Scientist: The binder covers a surface of ribosome-binding factor A, from Alphaproteobacteria, where loops bearing hydrophobic side chains meet helices and an acidic tail.

The target reads: MRVGELVRKELSDILTRGQLADPDLDGVIITVPEVRMTPDLRLASCLVMPLGGAHGERIVKALNRSAKYIRGQVSRRLTLKYMPDLRFVLDTRFDDDDRIGHLLHSPDVQRDIESDD

The starting minibinder reads: SRRIYRVLIGVESSRGDRFVVDALIDASGGLRRFLRDLRALLRQVRRAVRRASGARRVRMPVHARLVSAAEAGSLRGRRRRFFALSLEELRQ

A model of the two together, with the target as the first chain:
């Protein structure tokens, strides 16, 4: 398994659990669709996307403020010889297809997204 | 032409479940079939969460993007197909 995918998997778990102290990160599900490694494996560029239309740039800034702390959390979960530094960038590739976007906002899908018992 | 979407589903329940489902949905057969398959997946995820945790409410925001055939092939190498899902299977 490539280093970027190992980092992505552990980072996804950490960010989804929401145990970071920064209030800008509270109550937001943050996905990590992709991690891109530099060729020397010293830097992991982590593409992140907050779900549900949250403030993406604000969340990315908060993640970068906490990057050293998050790196420590990932490092404890992995057995990498050298742990890369983390940099967070907003993933803007999702939801840019107007046809799919229209379907996702339809009443039927929105009911399924927000459905209660 | 082939149209394959990478779909990310955030899952948040009243019992504290929090995770992401990362799936590929084939839209080559049209957007009606895509919508049917997406809604089926959403219902399967909700059912699995409710069975596993007893949650009464499950919120599932959805995001999607078109992916190339090469990217879809790469993603399939690390993903499971979803039919009759358990919570453990969804977290992978």
């Amino acid at each position: 398994m490539r280093v970027g995918e190992l980092v992505r998997k552990e980072l996804s778990d950490i960010l989804t659990r929401g145990q970071l102290a920064d209030p800008d990160l509270d109550g937001v599900i943050i996905t990590v669709p992709e991690v891109r490694m530099t060729p020397d494996l010293r830097l992991a560029s982590c593409l992140v996307m907050p779900l549900g239309g949250a403030h993406g740039e604000r969340i990315v800034k908060a993640l970068n403020r906490s990057a050293k702390y998050i790196r420590g959390q990932v490092s404890r979960r992995l057995t990498l010889k050298y742990m890369p530094d983390l940099r967070f960038v907003l993933d803007t590739r999702f939801d840019d297809d107007d046809r799919i976007g229209h379907l996702l906002h339809s009443p039927d899908v929105q009911r399924d997204i927000e459905s209660d018992d | 032409s082939r149209r394959i979407y990478r779909v990310l589903i955030g899952v948040e329940s009243s019992r504290g479940d929090r995770f992401v489902v990362d799936a590929l949905i084939d839209a080559s057969g049209g957007l009606r079939r895509f919508l049917r398959d997406l809604r089926a997946l959403l219902r399967q995820v909700r059912r699995a969460v409710r069975r596993a945790s007893g949650a009464r409410r499950v919120r599932m925001p959805v995001h999607a993007r078109l992916v190339s055939a090469a990217e879809a092939g790469s993603l399939r190498g690390r993903r499971r197909r979803f039919f009759a899902l358990s919570l453990e299977e969804l977290r992978q």

Colleague: Every structure and outcome here is computed, and none is confirmed by experiment. Each candidate is built on the best design so far, the baseline, and replaces it only if predicted to bind better.

Scientist: What comes of Tyr5→Glu + Arg6→Val in the binder's first strand, with Arg91→Leu in its third helix?

Colleague: They are predicted to impair binding. Tyr5 hydrogen-bonds to target Asp97 and rests against Ile100, whereas glutamate brings a like charge near Asp97. Valine loses Arg6's hydrogen bond to the target's Pro33 backbone. Either could hurt; position 91 lies off the interface.

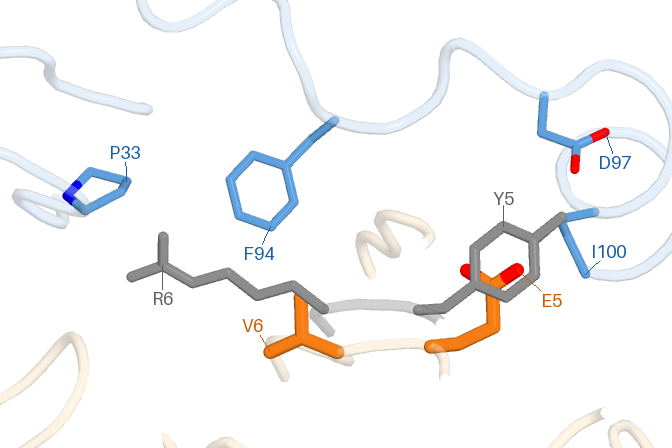
Tyr5→Glu + Arg6→Val, old side chains gray and new orange, with target Pro33, Phe94, Asp97 and Ile100 in blue. These views use one predicted model apiece and draw its polar contacts as dashes; only those that persist from model to model count as bonds in the text.

Scientist: And His63→Arg + Leu66→Met in the third strand, again with Arg91→Leu?

Colleague: Predicted binding improves, and all three enter the baseline. Arg63 keeps histidine's contacts with target Met49, Leu51 and Phe94, and turns a hydrogen bond with Asp95 into a salt bridge. That charge pairing plausibly helps, though it isn't isolated. Met66 only grazes target Asp97.

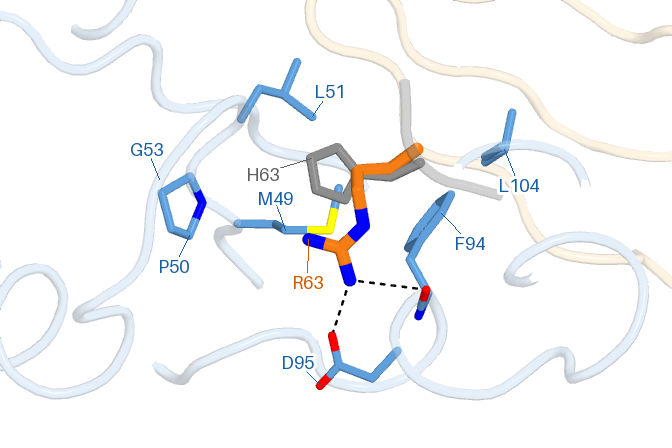
His63→Arg beside target Met49, Leu51, Phe94 and Asp95.

Scientist: What about Arg3→Tyr + Arg78→Lys?

Colleague: Predicted binding hardly moves. Loop residue 3 sheds a like-charge encounter with target Arg99, and Lys78, in the second helix, pairs with target Glu5, without evident benefit.

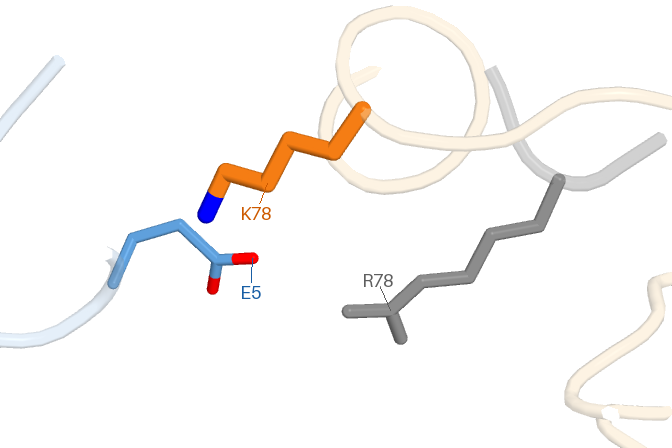
Arg78→Lys near target Glu5, with the old binder overlaid on the new pose.

Scientist: How does Arg3→Met + Arg46→Gln + Arg59→Lys fare?

Colleague: Binding is expected to stay about level. In the first helix, position 46 trades a hydrogen bond to the target's Asp112 backbone for one to Ser115, perhaps an even exchange. Positions 3 and 59 remain peripheral.

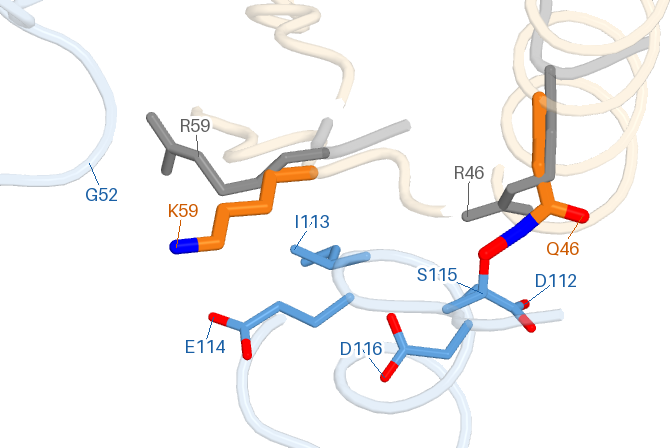
Arg46→Gln + Arg59→Lys with target Asp112, Ile113 and Ser115.

Scientist: And Arg6→Val + Arg18→Tyr + Pro61→Phe, across the three strands?

Colleague: This candidate is predicted to impair binding sharply. Tyr18 and Phe61 reach target Ile29, but the arginines' hydrogen bonds to the target backbone at Pro33, Thr16 and Val28 vanish. Added hydrophobic contact seems a poor replacement.

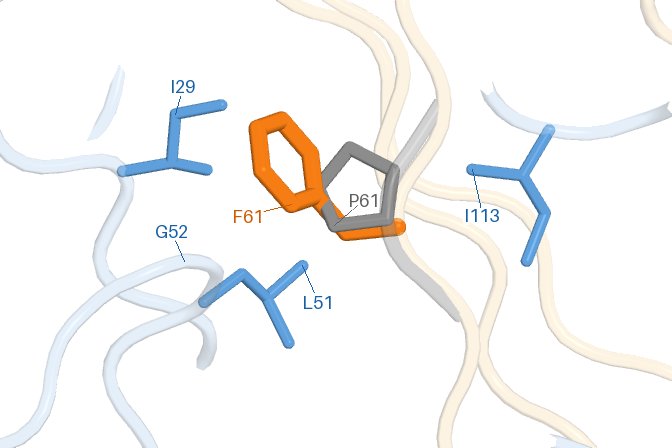
Pro61→Phe among target Ile29, Leu51 and Gly52.

Scientist: What does Leu8→Val + Leu42→Tyr + Arg63→Val + Glu71→Leu do?

Colleague: Modelled binding falls steeply, and the binder cannot be placed reliably. In the baseline, Leu8 meets target Pro33 and Phe94, and Arg63 bridges to Asp95. Valines may be too short for those jobs, but four substitutions obscure the cause.

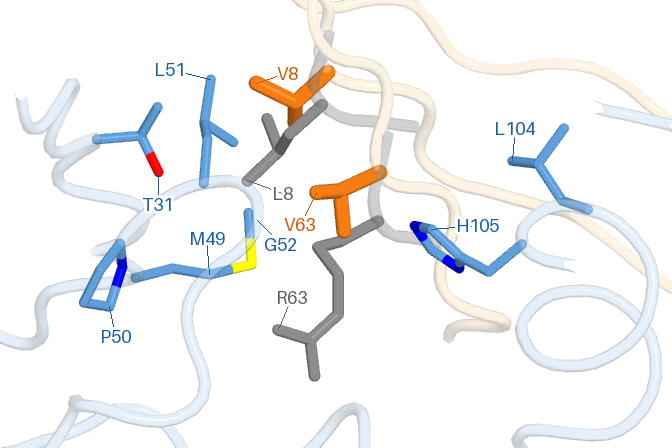
Arg63→Val + Leu8→Val with target Thr31, Met49 and Leu51.

Scientist: And Val11→Ile + Glu12→Phe, in the first strand?

Colleague: The pair is predicted to impair binding severely, leaving the docking uncertain. Both original residues only brush target Ile29, so the contacts don't explain it.

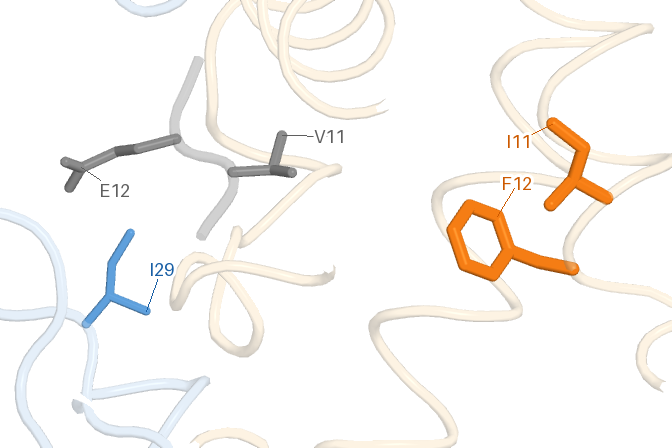
Glu12→Phe + Val11→Ile near target Ile29, overlaid on the baseline's pose.

Scientist: What follows from Phe19→Met + Arg39→Gln + Arg65→His?

Colleague: Binding is predicted to weaken. Neutral Gln39, in the first helix, loses the salt bridge to target Asp112, a possible cause. His65, in the third strand, still lies against target Arg93 and Phe94, and position 19 stays marginal.

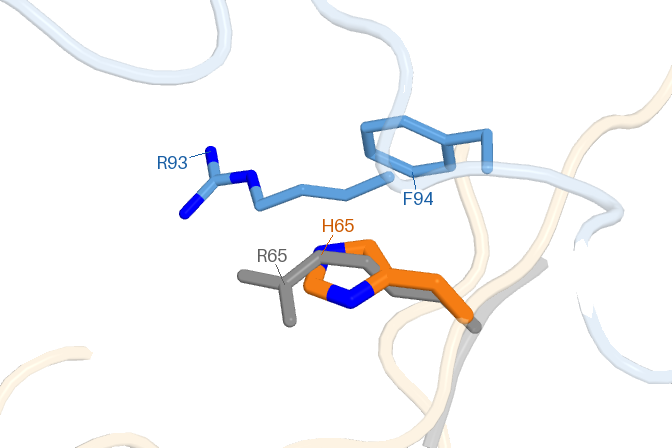
Arg65→His beside target Arg93 and Phe94.

Scientist: How about Leu38→Val + Arg56→Ser + Arg57→Lys?

Colleague: The prediction is essentially unchanged. The binder's loop gives up Arg56's salt bridge to target Asp117 while Lys57 settles against Asp116, suggesting some latitude at the tail. Position 38 skims target Leu104 either way.

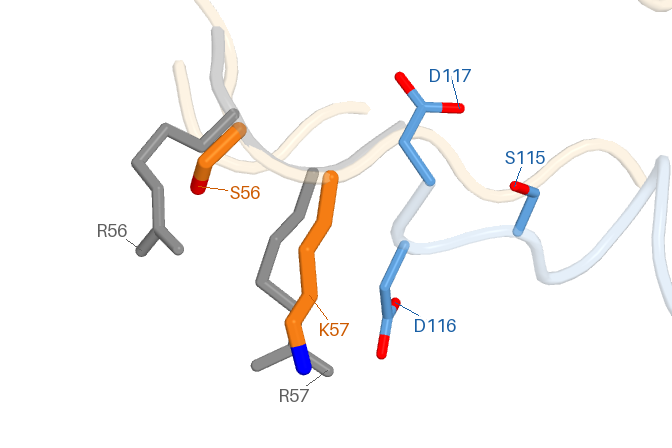
Arg56→Ser + Arg57→Lys along target Ser115, Asp116 and Asp117.

Scientist: And Gly10→Ala + Arg39→Lys + Arg65→Lys?

Colleague: Together they are predicted to impair binding greatly. The lysines retain similar contacts, and first-strand Ala10 presses against target Ile29 and Leu51. Its methyl group might shift the sheet, since binder Pro61 leaves target Leu51 and binder Tyr5 loses its hydrogen bond, but that is conjecture.

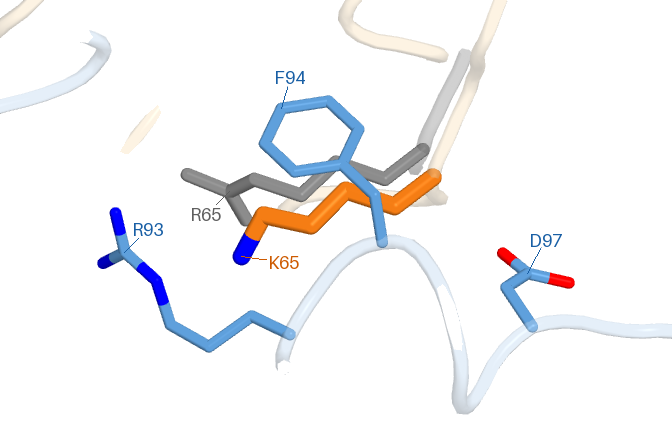
Arg65→Lys with target Arg93, Phe94 and Asp97.

Scientist: What happens with Tyr5→Trp + Leu42→Phe?

Colleague: Computed binding holds steady. Trp5 keeps target Ile100 but loses Asp97, while Phe42, in the first helix, moves from target Asp112 to hydrophobic Val109 and Ile113. Binder Met60 loses its backbone hydrogen bond to Ile113, so gains and losses may cancel.

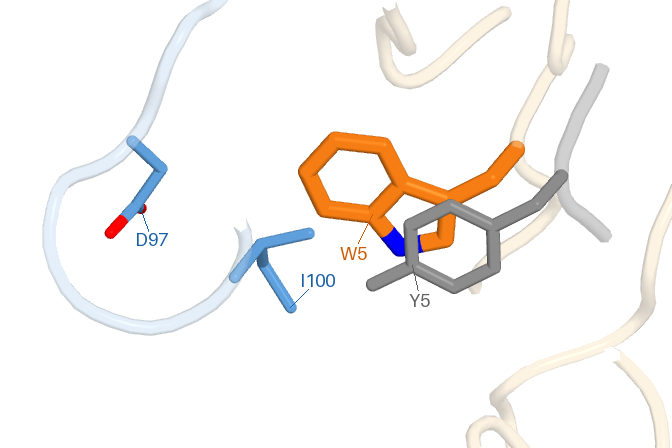
Tyr5→Trp beside target Asp97 and Ile100.

Scientist: And Arg63→Trp + Arg65→Trp?

Colleague: A large loss of binding is predicted, with no dependable arrangement of the complex. Tryptophan cannot reproduce Arg63's salt bridge to target Asp95, and two bulky side chains may crowd target Phe94.

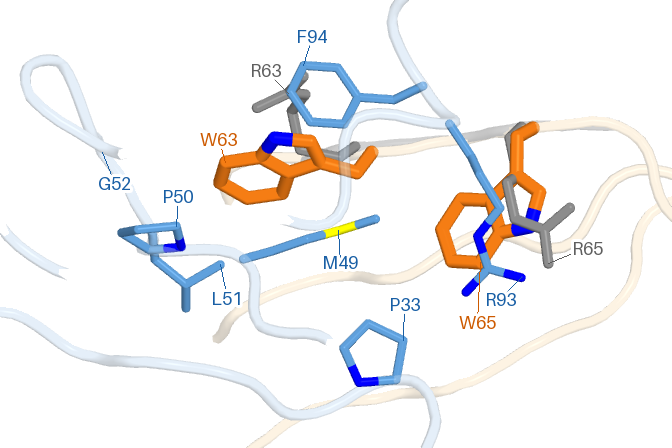
Arg63→Trp + Arg65→Trp around target Met49, Leu51, Arg93 and Phe94.

Scientist: What of Leu8→Arg + Arg50→Glu?

Colleague: This is predicted to impair binding heavily, and the binder's placement becomes unclear. Arg8 would put charge against the target's nonpolar Pro33 and Phe94, while Glu50 would face its acidic tail, where Arg50 contacts Asp116 and Asp117. Either mismatch could be responsible.

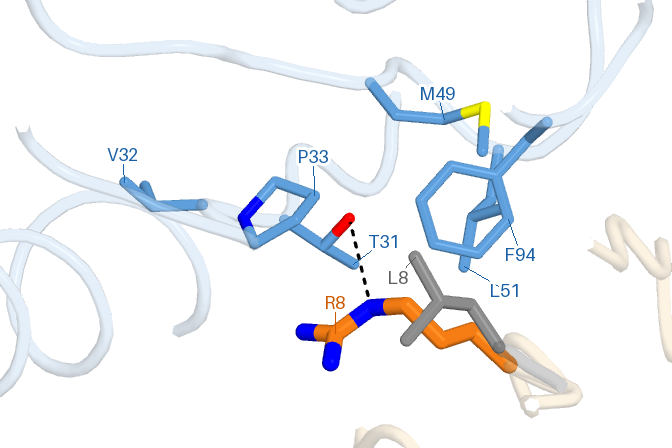
Leu8→Arg among target Pro33, Met49, Leu51 and Phe94.

Scientist: And Leu8→Phe + Phe83→Gly?

Colleague: These are predicted to improve binding, and both join the baseline. Phe8 keeps target Pro33 and Phe94 and also reaches Thr31, Met49 and Leu51. The ring probably fills this largely hydrophobic patch better, although loop residue 83, off the interface, could act indirectly. The gain comes despite Arg63 losing its salt bridge.

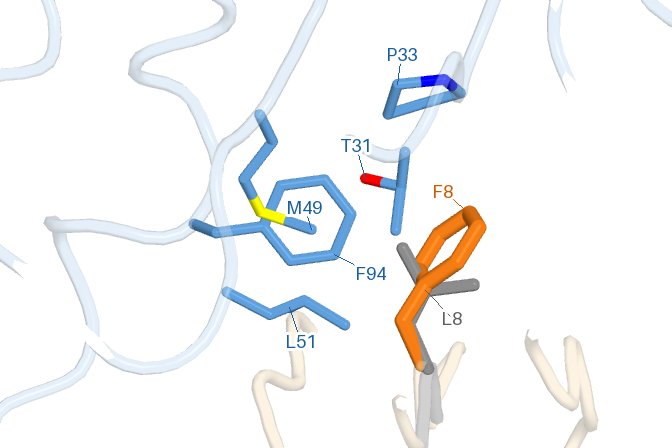
Leu8→Phe with target Thr31, Pro33, Met49, Leu51 and Phe94.

Scientist: How does Pro61→Gln + Arg78→Phe compare?

Colleague: No real change in binding is expected. Gln61 still touches target Leu51. Phe78 lies against target Met1 and Glu5, giving up both a salt bridge to Glu5 and a like-charge approach to Arg8, which may balance.

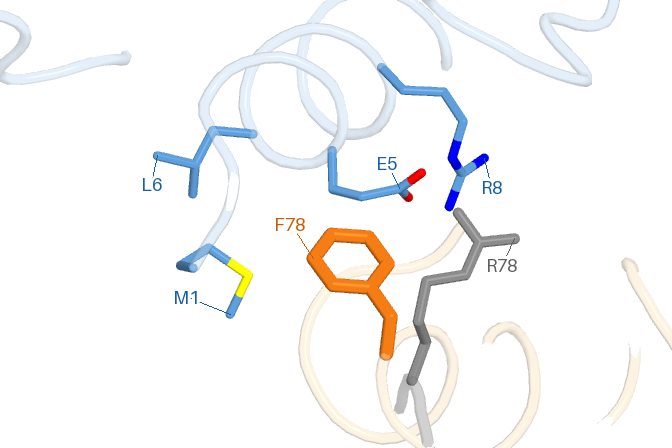
Arg78→Phe beside target Met1, Glu5 and Arg8.

Scientist: And Arg39→Lys + Arg56→His?

Colleague: Predicted binding is much the same, although Lys39 loses the salt bridge to target Asp112 and His56 lets go of Asp117. That hints that the earlier setbacks involving position 39 owe more to the accompanying substitutions.

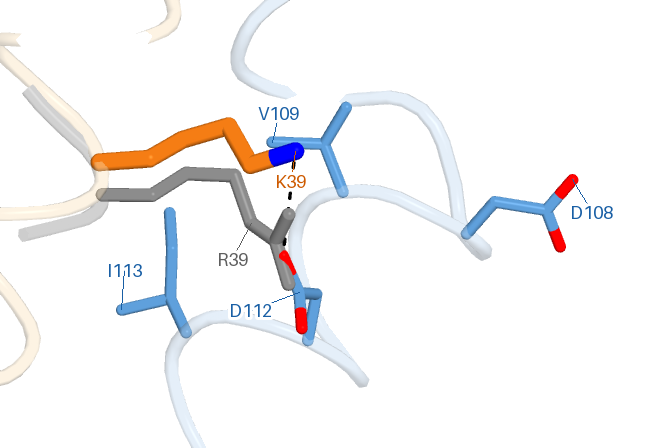
Arg39→Lys near target Asp108, Val109 and Asp112.

Scientist: What about Phe19→Met + Arg57→Gln + Arg65→Glu?

Colleague: The set is predicted to impair binding markedly. Glu65 gains a salt bridge to target Arg93 but approaches acidic Asp91, while positions 19 and 57 keep their contacts. Repulsion might contribute, though it cannot explain the candidates carrying His65 or Lys65.

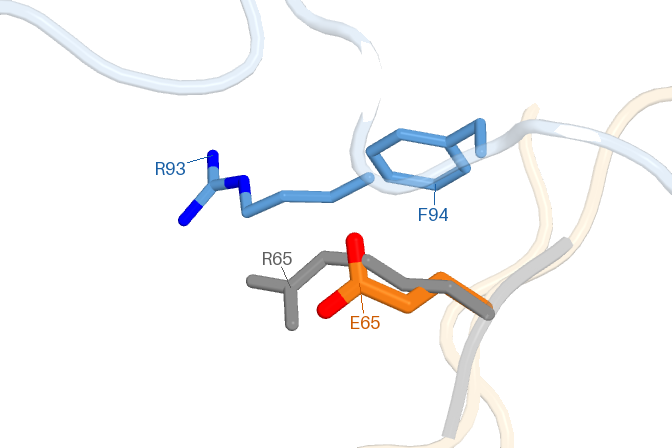
Arg65→Glu beside target Arg93 and Phe94.

Scientist: And Phe8→Ala + Arg78→Pro?

Colleague: Modelled binding drops far below the baseline's. Alanine scarcely reaches target Met49, Leu51 and Phe94, probably leaving a gap. Proline also loses target Glu5 and may distort the binder's second helix.

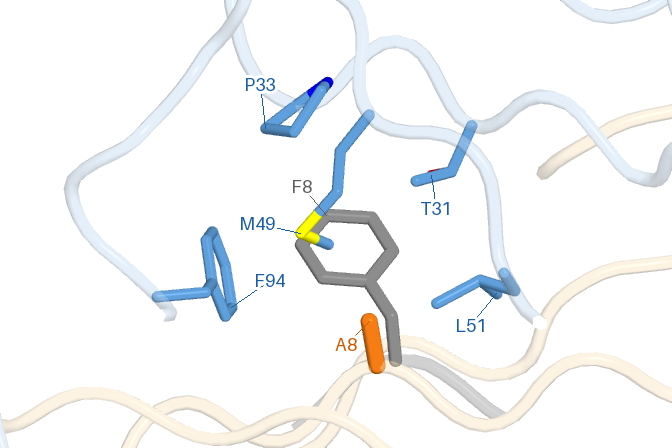
Phe8→Ala with target Thr31, Pro33, Met49, Leu51 and Phe94.

Scientist: What does Phe19→Trp + Pro61→Gln + Arg80→Asp + Phe82→Ser give?

Colleague: It is predicted to improve binding, and all four are kept. In the second helix, Ser82's backbone gains a hydrogen bond to target Lys9, while Asp80 stays off the interface. Trp19 only brushes target Thr16, and Gln61 retains Leu51. Binder Arg63 adds a hydrogen bond to the target's Pro50 backbone. No single substitution can take the credit.

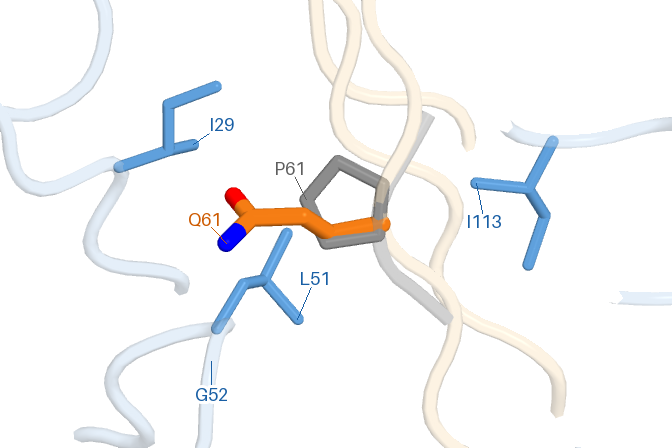
Pro61→Gln among target Ile29, Leu51, Gly52 and Ile113.

Scientist: Which design comes out best overall?

Colleague: That one, predicted to bind far better than the start, with a confidently modelled interface. It carries Leu8→Phe + Phe19→Trp + Pro61→Gln + His63→Arg + Leu66→Met + Arg80→Asp + Phe82→Ser + Phe83→Gly + Arg91→Leu.

Its sequence is: SRRIYRVFIGVESSRGDRWVVDALIDASGGLRRFLRDLRALLRQVRRAVRRASGARRVRMQVRARMVSAAEAGSLRGRRDRSGALSLEELLQ

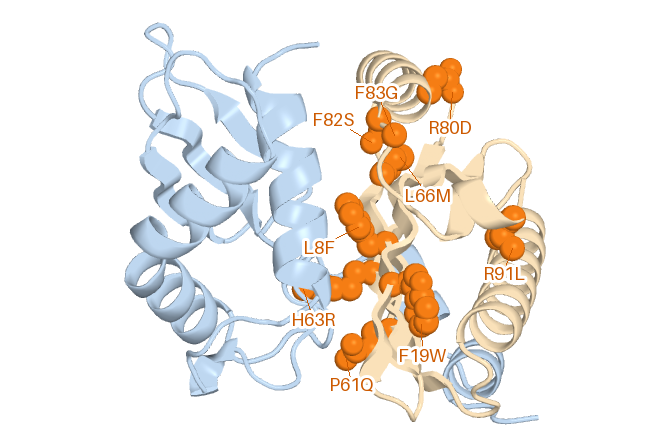
The final complex, target pale blue and binder pale orange, with substituted side chains as orange spheres.

Scientist: So what does this target want from a binder?

Colleague: Because substitutions come in groups, individual preferences are inferences. The predictions favor a large hydrophobic residue, here phenylalanine, at binder position 8, against target Pro33, Met49 and Phe94. They favor arginine at 63, long enough to lie along that patch and pair with target Asp95. They also favor keeping binder Arg6, hydrogen-bonded to the target backbone, and Arg65, against target Arg93 and Phe94.

An aromatic residue at binder position 5 covers target Ile100, and the first helix offers hydrophobic Leu31 and Phe34, then basic residues toward the acidic tail. Binder positions 3, 56 and 78 allow some variety. The predictions argue against small or charged residues at 8, valine or tryptophan at 63, added bulk at 10 to 12, and acidic side chains facing the target's aspartates.